The target was the putative anti-sigma factor antagonist from Ilumatobacter.

Target sequence: MREPSGQLDLEIVVRGEIGHPRAELRVAGEFDRLQVGRFDKAATALSEAIEQLTVDLSRTTIIDSAALGSLVRLRHALDRRGCTLRVVVATPFQETVLRVSGLFDFLGVEVGDRP

Starting nanobody, numbered sequentially along the chain: QVQLQESGGGLVQAGGSLRLSCVASGRTISTYAMVWFRQAPGKERKFVAAIFDSRTDYAESVKGRFTISRDNAKNTVHLQMNSLKPEDTAVYYCHSAHFREELEYWGKGTQVTVSS

Here is the predicted structure of the unmutated complex.
């Protein structure tokens, strides 16, 4: 098993109209079992204050089963608060991962513009 | 290195059937996700069907009409296309991905044309 050689970069952008706050959590690099803790912390902090969270995976290079588990946990947490989840992918590799995992529809995945 | 070669495209009347094949060479594809994408004239390349291990997935527009399958002994992936519609007209591309090694490959495409 290969040790991770990259870093997870997280960028938070908060947007929305007054009374309808939304946030984007932009993920770049390796989203794997070594990095899910950082992702979970950021997503949890955002989910308590917004009505829509977009997780933008368009710049990720690795998405493993731990990362998928993190996204599933996030979807359940947001559902309990009435916060909508969107997940954005751009590359065929990213789209394939979400589709063969069986999570494409469950996570509300959208295919965006290529990076 | 993996090289992918599609075949089986052609001209068919609406309601007809075609079977696409994608033969891989260079490496065994049994541990790869194998995917079909298609690109209609003037449009972006879109997902059609995927197979990985025993799991399959399909674009909503083709569910119930298309079937993806893999023959590991022949290192080949197939797309059985039934009840074809003019909207299925596109170049069909075979795509392979190995998630652990972040390797992906594309075929050169095969044309499918469905006439009304």
């Amino acid at each position: 098993m290969r040790e991770p050689s990259g870093q997870l970069d997280l960028e938070i952008v908060v947007r929305g109209e007054i009374g309808h706050p939304r946030a984007e959590l932009r993920v770049a690099g390796e989203f794997d079992r070594l990095q899910v803790g950082r992702f979970d912390k950021a997503a949890t902090a955002l989910s308590e204050a917004i009505e829509q969270l977009t997780v933008d995976l368009s710049r990720t290079t690795i998405i493993d089963s731990a990362a998928l588990g993190s996204l599933v946990r996030l979807r359940h947490a947001l559902d309990r608060r009435g916060c909508t989840l969107r997940v954005v992918v751009a590359t065929p590799f990213q789209e394939t991962v979400l589709r063969v995992s069986g999570l494409f529809d469950f996570l509300g995945v959208e295919v965006g513009d290529r990076p | 290195q993996v090289q992918l070669q599609e075949s089986g495209g052609g001209l068919v009347q609406a309601g007809g059937s075609l079977r696409l094949s994608c033969v891989a060479s260079g490496r065994t594809i049994s541990t790869y996700a194998m995917v079909w994408f298609r690109q209609a004239p003037g449009k972006e390349r879109k997902f059609v069907a995927a197979i990985f291990d025993s799991r399959t997935d399909y674009a909503e527009s083709v569910k119930g009409r298309f079937t993806i399958s893999r023959d590991n002994a022949k290192n080949t992936v197939h797309l059985q296309m039934n009840s074809l519609k003019p909207e299925d007209t596109a170049v069909y591309y075979c795509h392979s991905a190995h998630f652990r090694e972040e390797l992906e490959y594309w075929g050169k495409g095969t044309q499918v044309t469905v006439s009304s």

All structures and effects on binding described here were computed from predicted interfaces, and none was measured.

## D57->R

In the starting nanobody, D57 of CDR2 lay against target R99 and formed a salt bridge with it. Variant D57->R was predicted to be affinity-enhancing and became the parent.

The arginine hydrogen-bonded to the backbone of target R99 and V100 and packed against R99 and G102. Elsewhere, binder E104 met target F93, while binder F47 lost target E95, binder H95 loosened from target P92, and binder R55 gave up its hydrogen bond to target V100. Better reach over the end of the target helix probably outweighed the lost salt bridge.

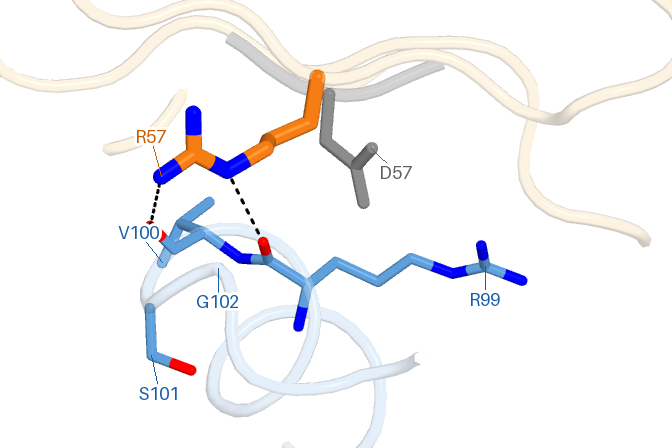
D57->R beside target R99, V100, S101 and G102, with the old side chain gray, the new one orange and target residues blue. These views use one predicted model apiece and draw its polar contacts as dashes; the text counts only contacts that most of the models share.

## R57->I

The mutation R57->I replaced the arginine that had just engaged target R99, V100 and G102. Modelled affinity stood far below that of the parent, and R57 was kept.

No reliable binding pose emerged. Isoleucine is shorter and branches close to the backbone, so it probably could not cover the same surface.

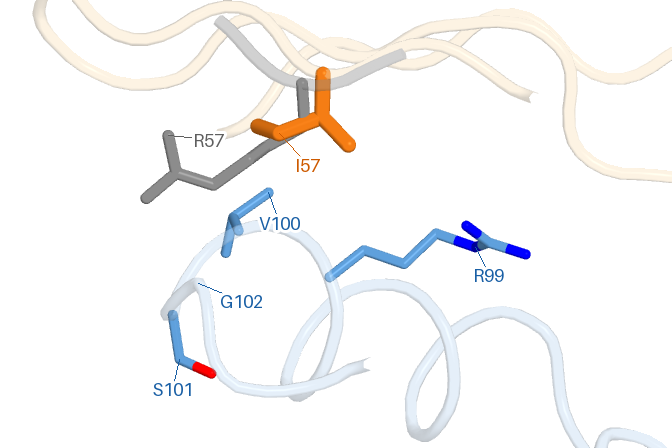
R57->I beside target R99, V100, S101 and G102.

## F99->G

Binder F99, in CDR3, rested on F93, T96, V97 and V100 of the target helix. Following F99->G, the target was expected to be bound far more weakly than by the parent.

The complex could no longer be modelled with confidence. Glycine removed the ring from a largely nonpolar patch and added flexibility to the loop, and either change could have been costly.

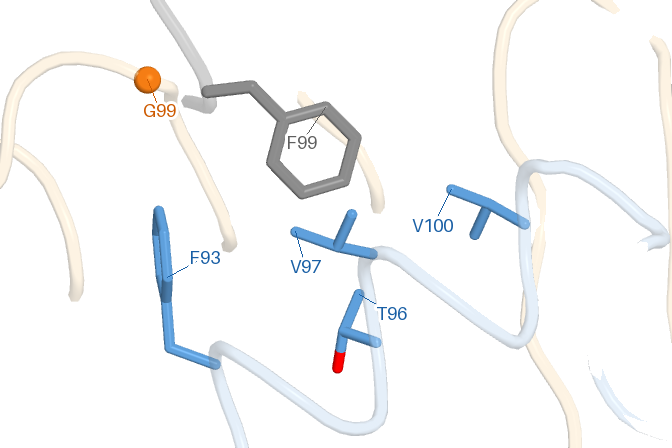
F99->G, laid onto the earlier design's pose, with target F93, T96, V97 and V100.

## L103->F

L103 of CDR3 only grazed target F93. Variant L103->F was computed to be affinity-lowering and was dropped.

The phenylalanine found no lasting contact with the target. So small a change in contacts did not explain the loss, although the larger ring may have disturbed the shape of CDR3.

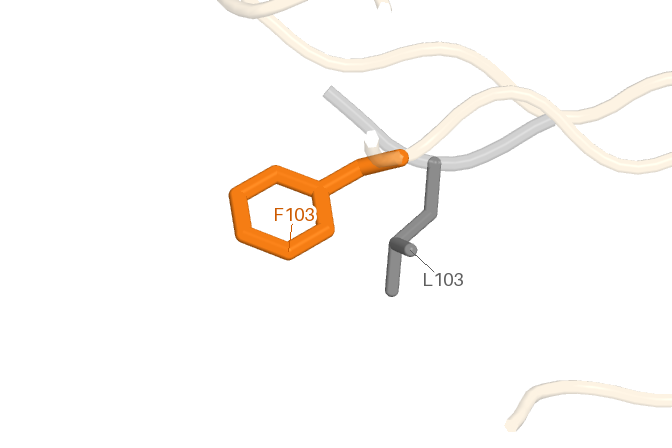
L103->F, with no target residue close enough to be drawn.

## E102->S

E102 of CDR3 packed against I62, in a target loop beside the helix. Predicted affinity after E102->S stood above that of the parent, and the mutation was carried forward alongside R57.

The serine only brushed target T61, I62 and F93, so tighter packing did not account for the gain. A long, charged side chain may have been a burden here, since a carboxylate is costly to pull from water onto a nonpolar surface.

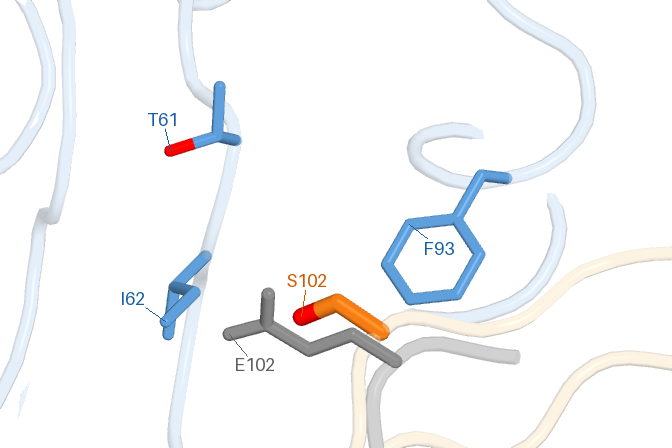
E102->S beside target T61, I62 and F93.

## A97->V

Binder A97, in CDR3, sat against target F93. With A97->V, the target was expected to be bound about as well as by the parent, which retained its alanine.

The valine held on to target F93 and also reached T96, but binder F99 lost its contact with F93. The extra bulk apparently traded one contact for another.

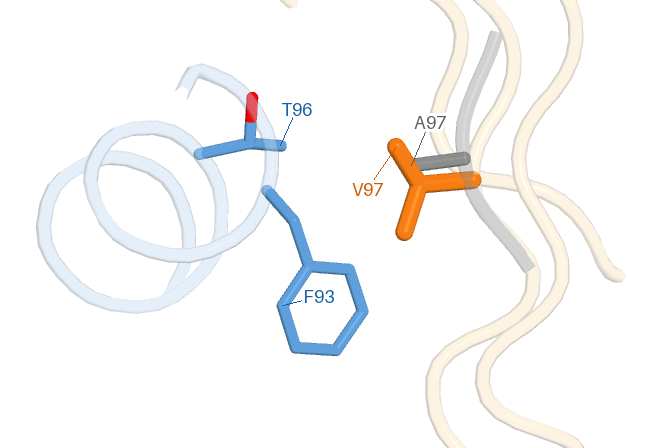
A97->V beside target F93 and T96.

## A33->D

A33 of CDR1 made only glancing contact with target T96 and V100. Variant A33->D was predicted to be strongly affinity-lowering and was discarded.

No dependable pose was found. Aspartate would probably have placed a charge in a sheltered space with nothing to neutralize it. A residue that contributes little contact can still be restricted in size and polarity.

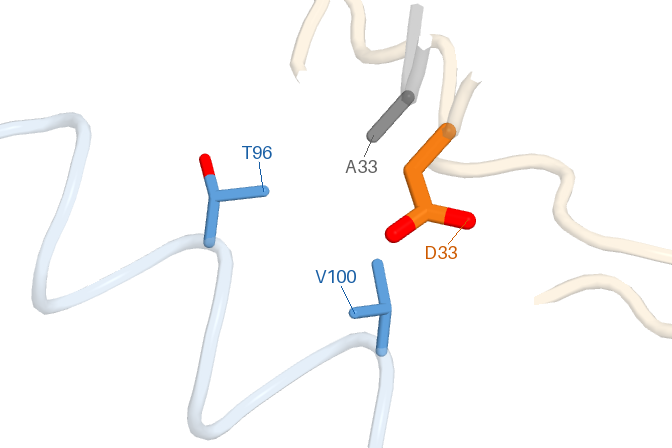
A33->D beside target T96 and V100.

## R55->K

In the parent, R55 of CDR2 lay at the fringe of target V100 and S101. Computed affinity after R55->K was roughly level with that of the parent, and arginine remained.

The lysine made no persistent contact with the target. The position seemed peripheral in this pose, though the exchange preserved the positive charge and so did not test its importance.

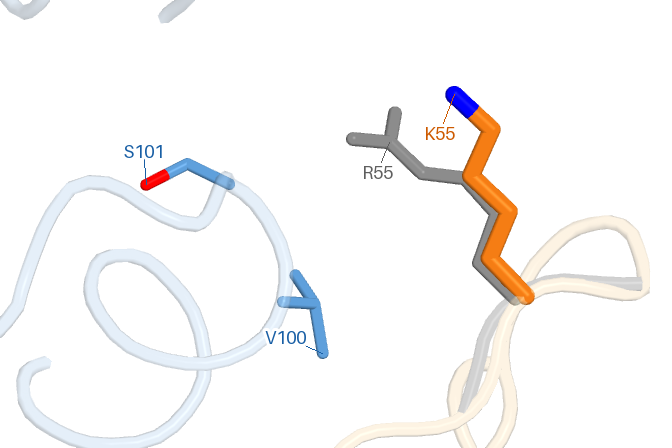
R55->K beside target V100 and S101.

## H95->F

Binder H95, at the base of CDR3, lightly touched target P92, F93 and T96. Following H95->F, the target was predicted to be bound better than by the parent. The variant, which also carried R57 and S102, became the new parent.

The phenylalanine packed against target P92 and F93 at the start of the helix. Proline and aromatic rings offer nonpolar faces, which a phenyl ring probably matched better than the smaller, polar imidazole.

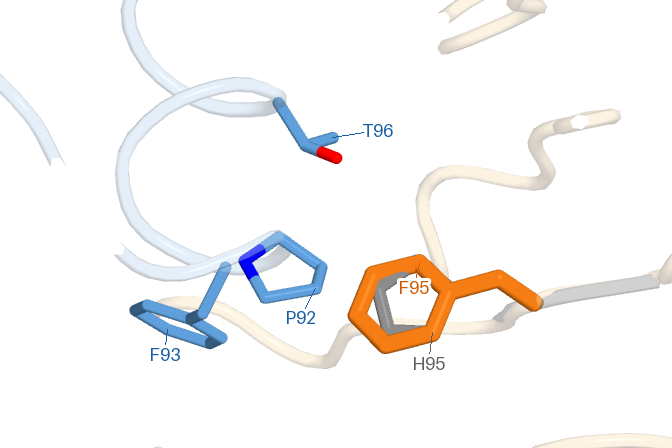
H95->F beside target P92, F93 and T96.

## A97->V with F95 present

Binder A97 still lay against target F93 when valine was tried in the new parent. Variant A97->V was modelled as affinity-preserving and was not adopted.

Valine again touched target F93 and T96, and this time it was binder E104 that lost contact with F93. In both backgrounds a neighbor gave way, suggesting that the space around target F93 was already well filled.

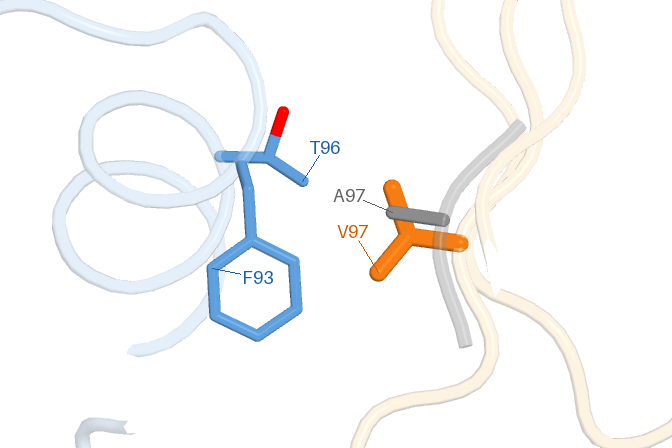
A97->V in the F95 background, beside target F93 and T96.

## R57->F

In this parent, binder R57 packed against target R99 and V100 and hydrogen-bonded to their backbone. Expected affinity after R57->F stood about level with that of the parent, so arginine stayed.

The ring packed against both residues without the hydrogen bonds. Neither those bonds nor the positive charge therefore seemed essential, provided that a large side chain covered the site.

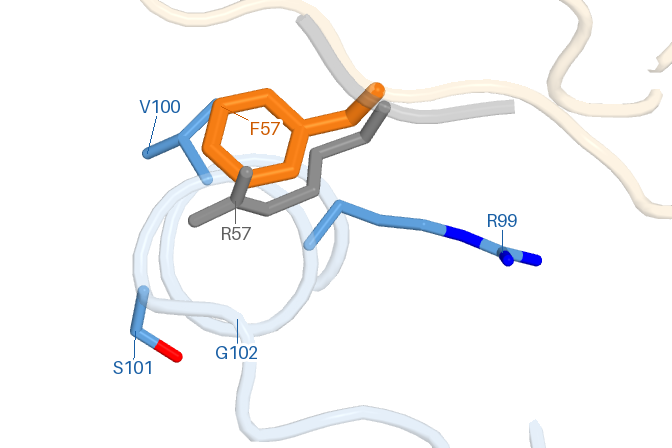
R57->F beside target R99, V100, S101 and G102.

## R57->Y

Tyrosine was next substituted for the same arginine, with its packing and backbone bonds to target R99 and V100. Following R57->Y, predicted binding was about as good as the parent's, and the parent was unchanged.

The tyrosine packed against target V100 and hydrogen-bonded to its backbone, but no longer engaged R99. Arginine, phenylalanine and tyrosine all extend a flat group well away from the main chain, which may explain why they served about equally.

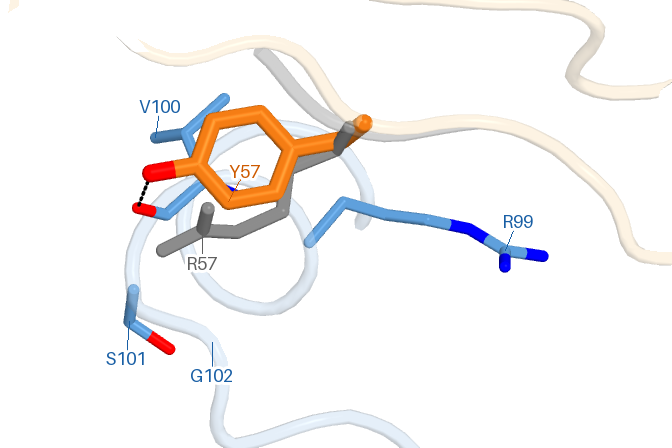
R57->Y beside target R99, V100, S101 and G102.

## F95->S

Binder F95 rested on target P92 and F93. Variant F95->S was computed to be sharply affinity-lowering and was set aside.

The model gave no convincing pose. A small polar side chain probably left a gap against the nonpolar start of the helix. Together with the earlier gain over histidine, this pointed to a need for both bulk and hydrophobicity.

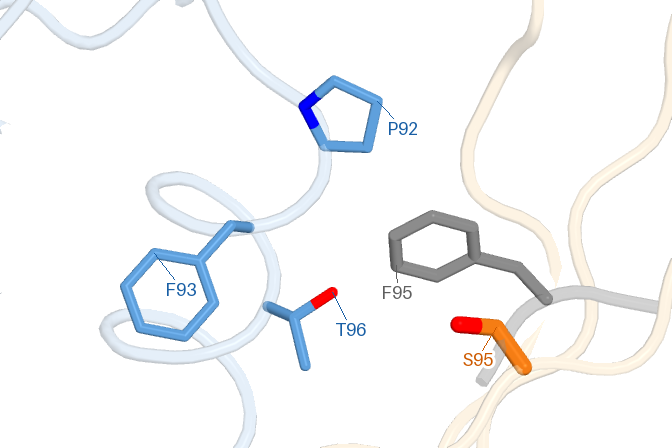
F95->S beside target P92, F93 and T96.

## R57->G

The mutation R57->G removed the side chain that spanned target R99 and V100 and bonded to their backbone. Predicted affinity fell far below that of the parent, which kept R57.

As with isoleucine, no binding pose could be assigned with confidence. Glycine may also have loosened the binder backbone, but lack of reach was the simplest explanation common to both.

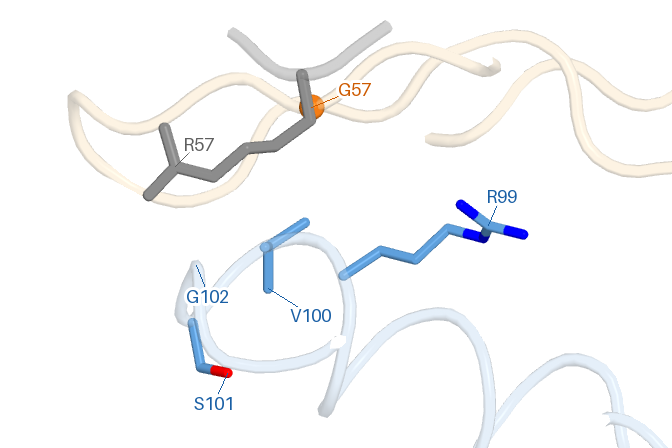
R57->G beside target R99, V100, S101 and G102.

## F99->Y

Binder F99 continued to cover target F93, T96, V97 and V100. With F99->Y, the target was expected to be bound far worse than by the parent, and phenylalanine was retained.

The tyrosine kept no stable contact with the target, and binder E104 also lost target F93. The added hydroxyl may have lacked room or a suitable polar partner. With glycine also disfavored, the site appeared to require a closely fitted nonpolar side chain.

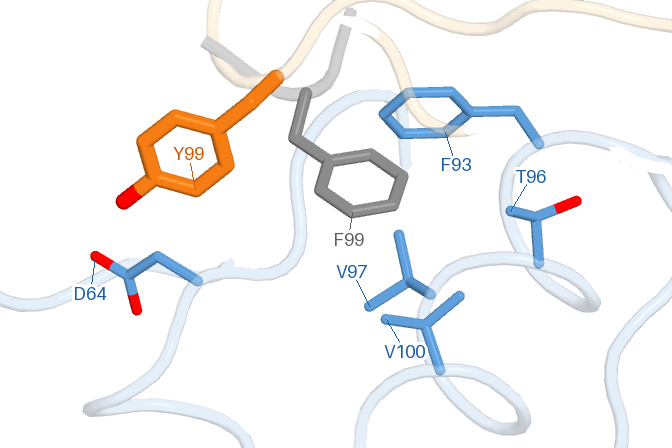
F99->Y with target D64, F93, T96, V97 and V100.

## L103->P

Binder L103 still had only marginal contact with target F93. Variant L103->P was predicted to be strongly affinity-lowering and was not carried forward.

The proline had no sustained target contact, and binder F99 lost its hold on target F93. Proline restricts the backbone and lacks an amide hydrogen, so it may have reshaped CDR3. Both replacements at this position suggested that leucine mattered by supporting the loop.

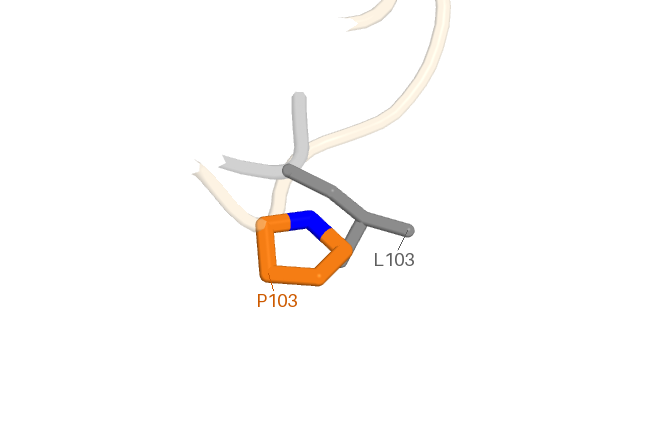
L103->P, with no target residue near enough to be shown.

## A50->P

A50 of CDR2 just reached target V100. Modelled affinity after A50->P stood far below that of the parent, and alanine was kept.

The variant yielded no trustworthy pose, which the loss of so slight a contact could hardly explain. This position normally lies in a nanobody β-strand, where proline may have broken backbone hydrogen bonding and displaced binder F52 and R57.

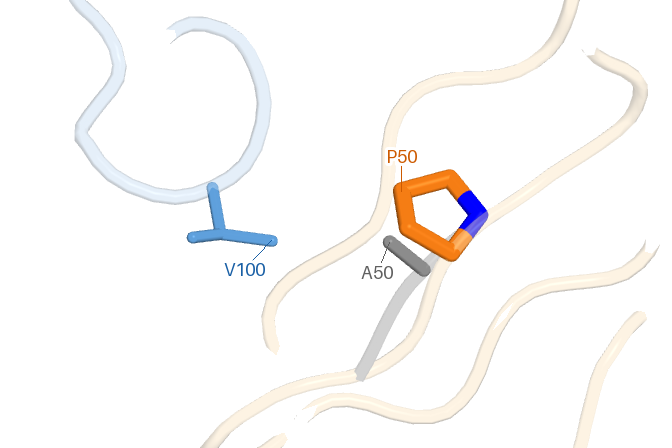
A50->P beside target V100.

## S102->N

In this parent, binder S102 formed a hydrogen bond to the backbone of target T61. Following S102->N, the target was predicted to be bound about as well as before, and serine remained.

The asparagine lost that bond and only skimmed target T61, I62 and F93. The bond thus seemed dispensable. What serine and asparagine shared, in contrast to the original glutamate, was a shorter, uncharged side chain.

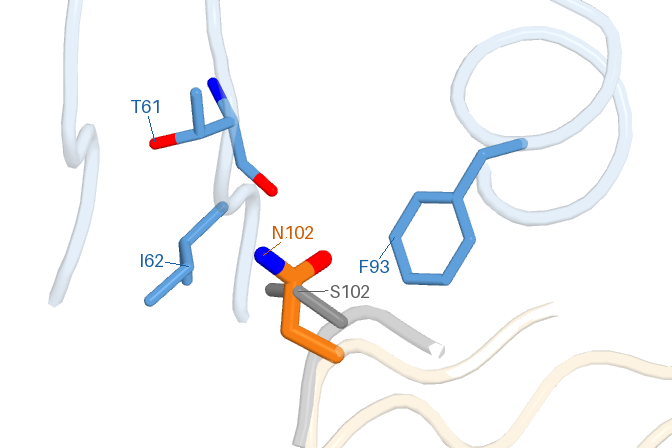
S102->N beside target T61, I62 and F93.

## What the predictions favored

The best design was D57->R/H95->F/E102->S. Its predicted binding was far better than that of the starting nanobody, although its interface was modelled with only moderate confidence.

Final sequence: QVQLQESGGGLVQAGGSLRLSCVASGRTISTYAMVWFRQAPGKERKFVAAIFDSRTRYAESVKGRFTISRDNAKNTVHLQMNSLKPEDTAVYYCFSAHFRESLEYWGKGTQVTVSS

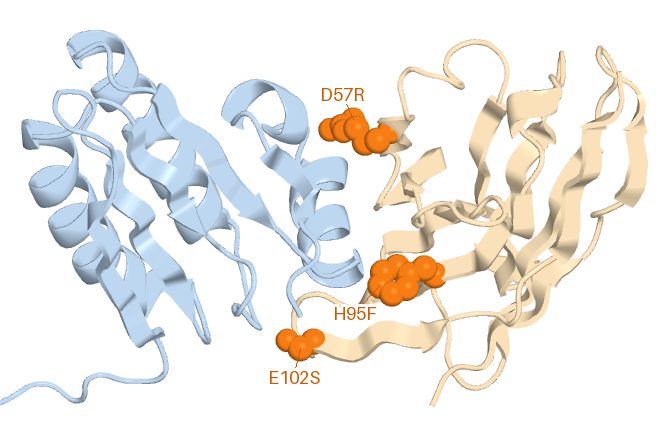
The final complex, with the target pale blue, the binder pale orange and the side chains that differ from the start shown as orange spheres.

The predictions favored a close, largely nonpolar fit along the target helix from P92 to S101. Binder positions 95 and 99 both preferred phenylalanine, the first over target P92 and F93 and the second across F93, T96, V97 and V100. Binder position 57 needed a long or aromatic side chain at the far end, with arginine, phenylalanine and tyrosine about equivalent. Position 102 favored a short, neutral polar residue beside target T61 and I62, while position 97 accepted alanine or valine.

Around these, binder F37 and W106 met target P92, binder V35 met T96, binder F47 met R99, binder F52 met V100, and binder E104 met F93. None of these was mutated, nor was binder E44, which remained near the like charge of target D113.

The predictions argued against glycine or isoleucine at binder position 57, serine at 95, and glycine or even tyrosine at 99. They also disfavored aspartate at 33, phenylalanine at 103, and proline at 50 or 103, all positions where the original residue had hardly any contact with the target.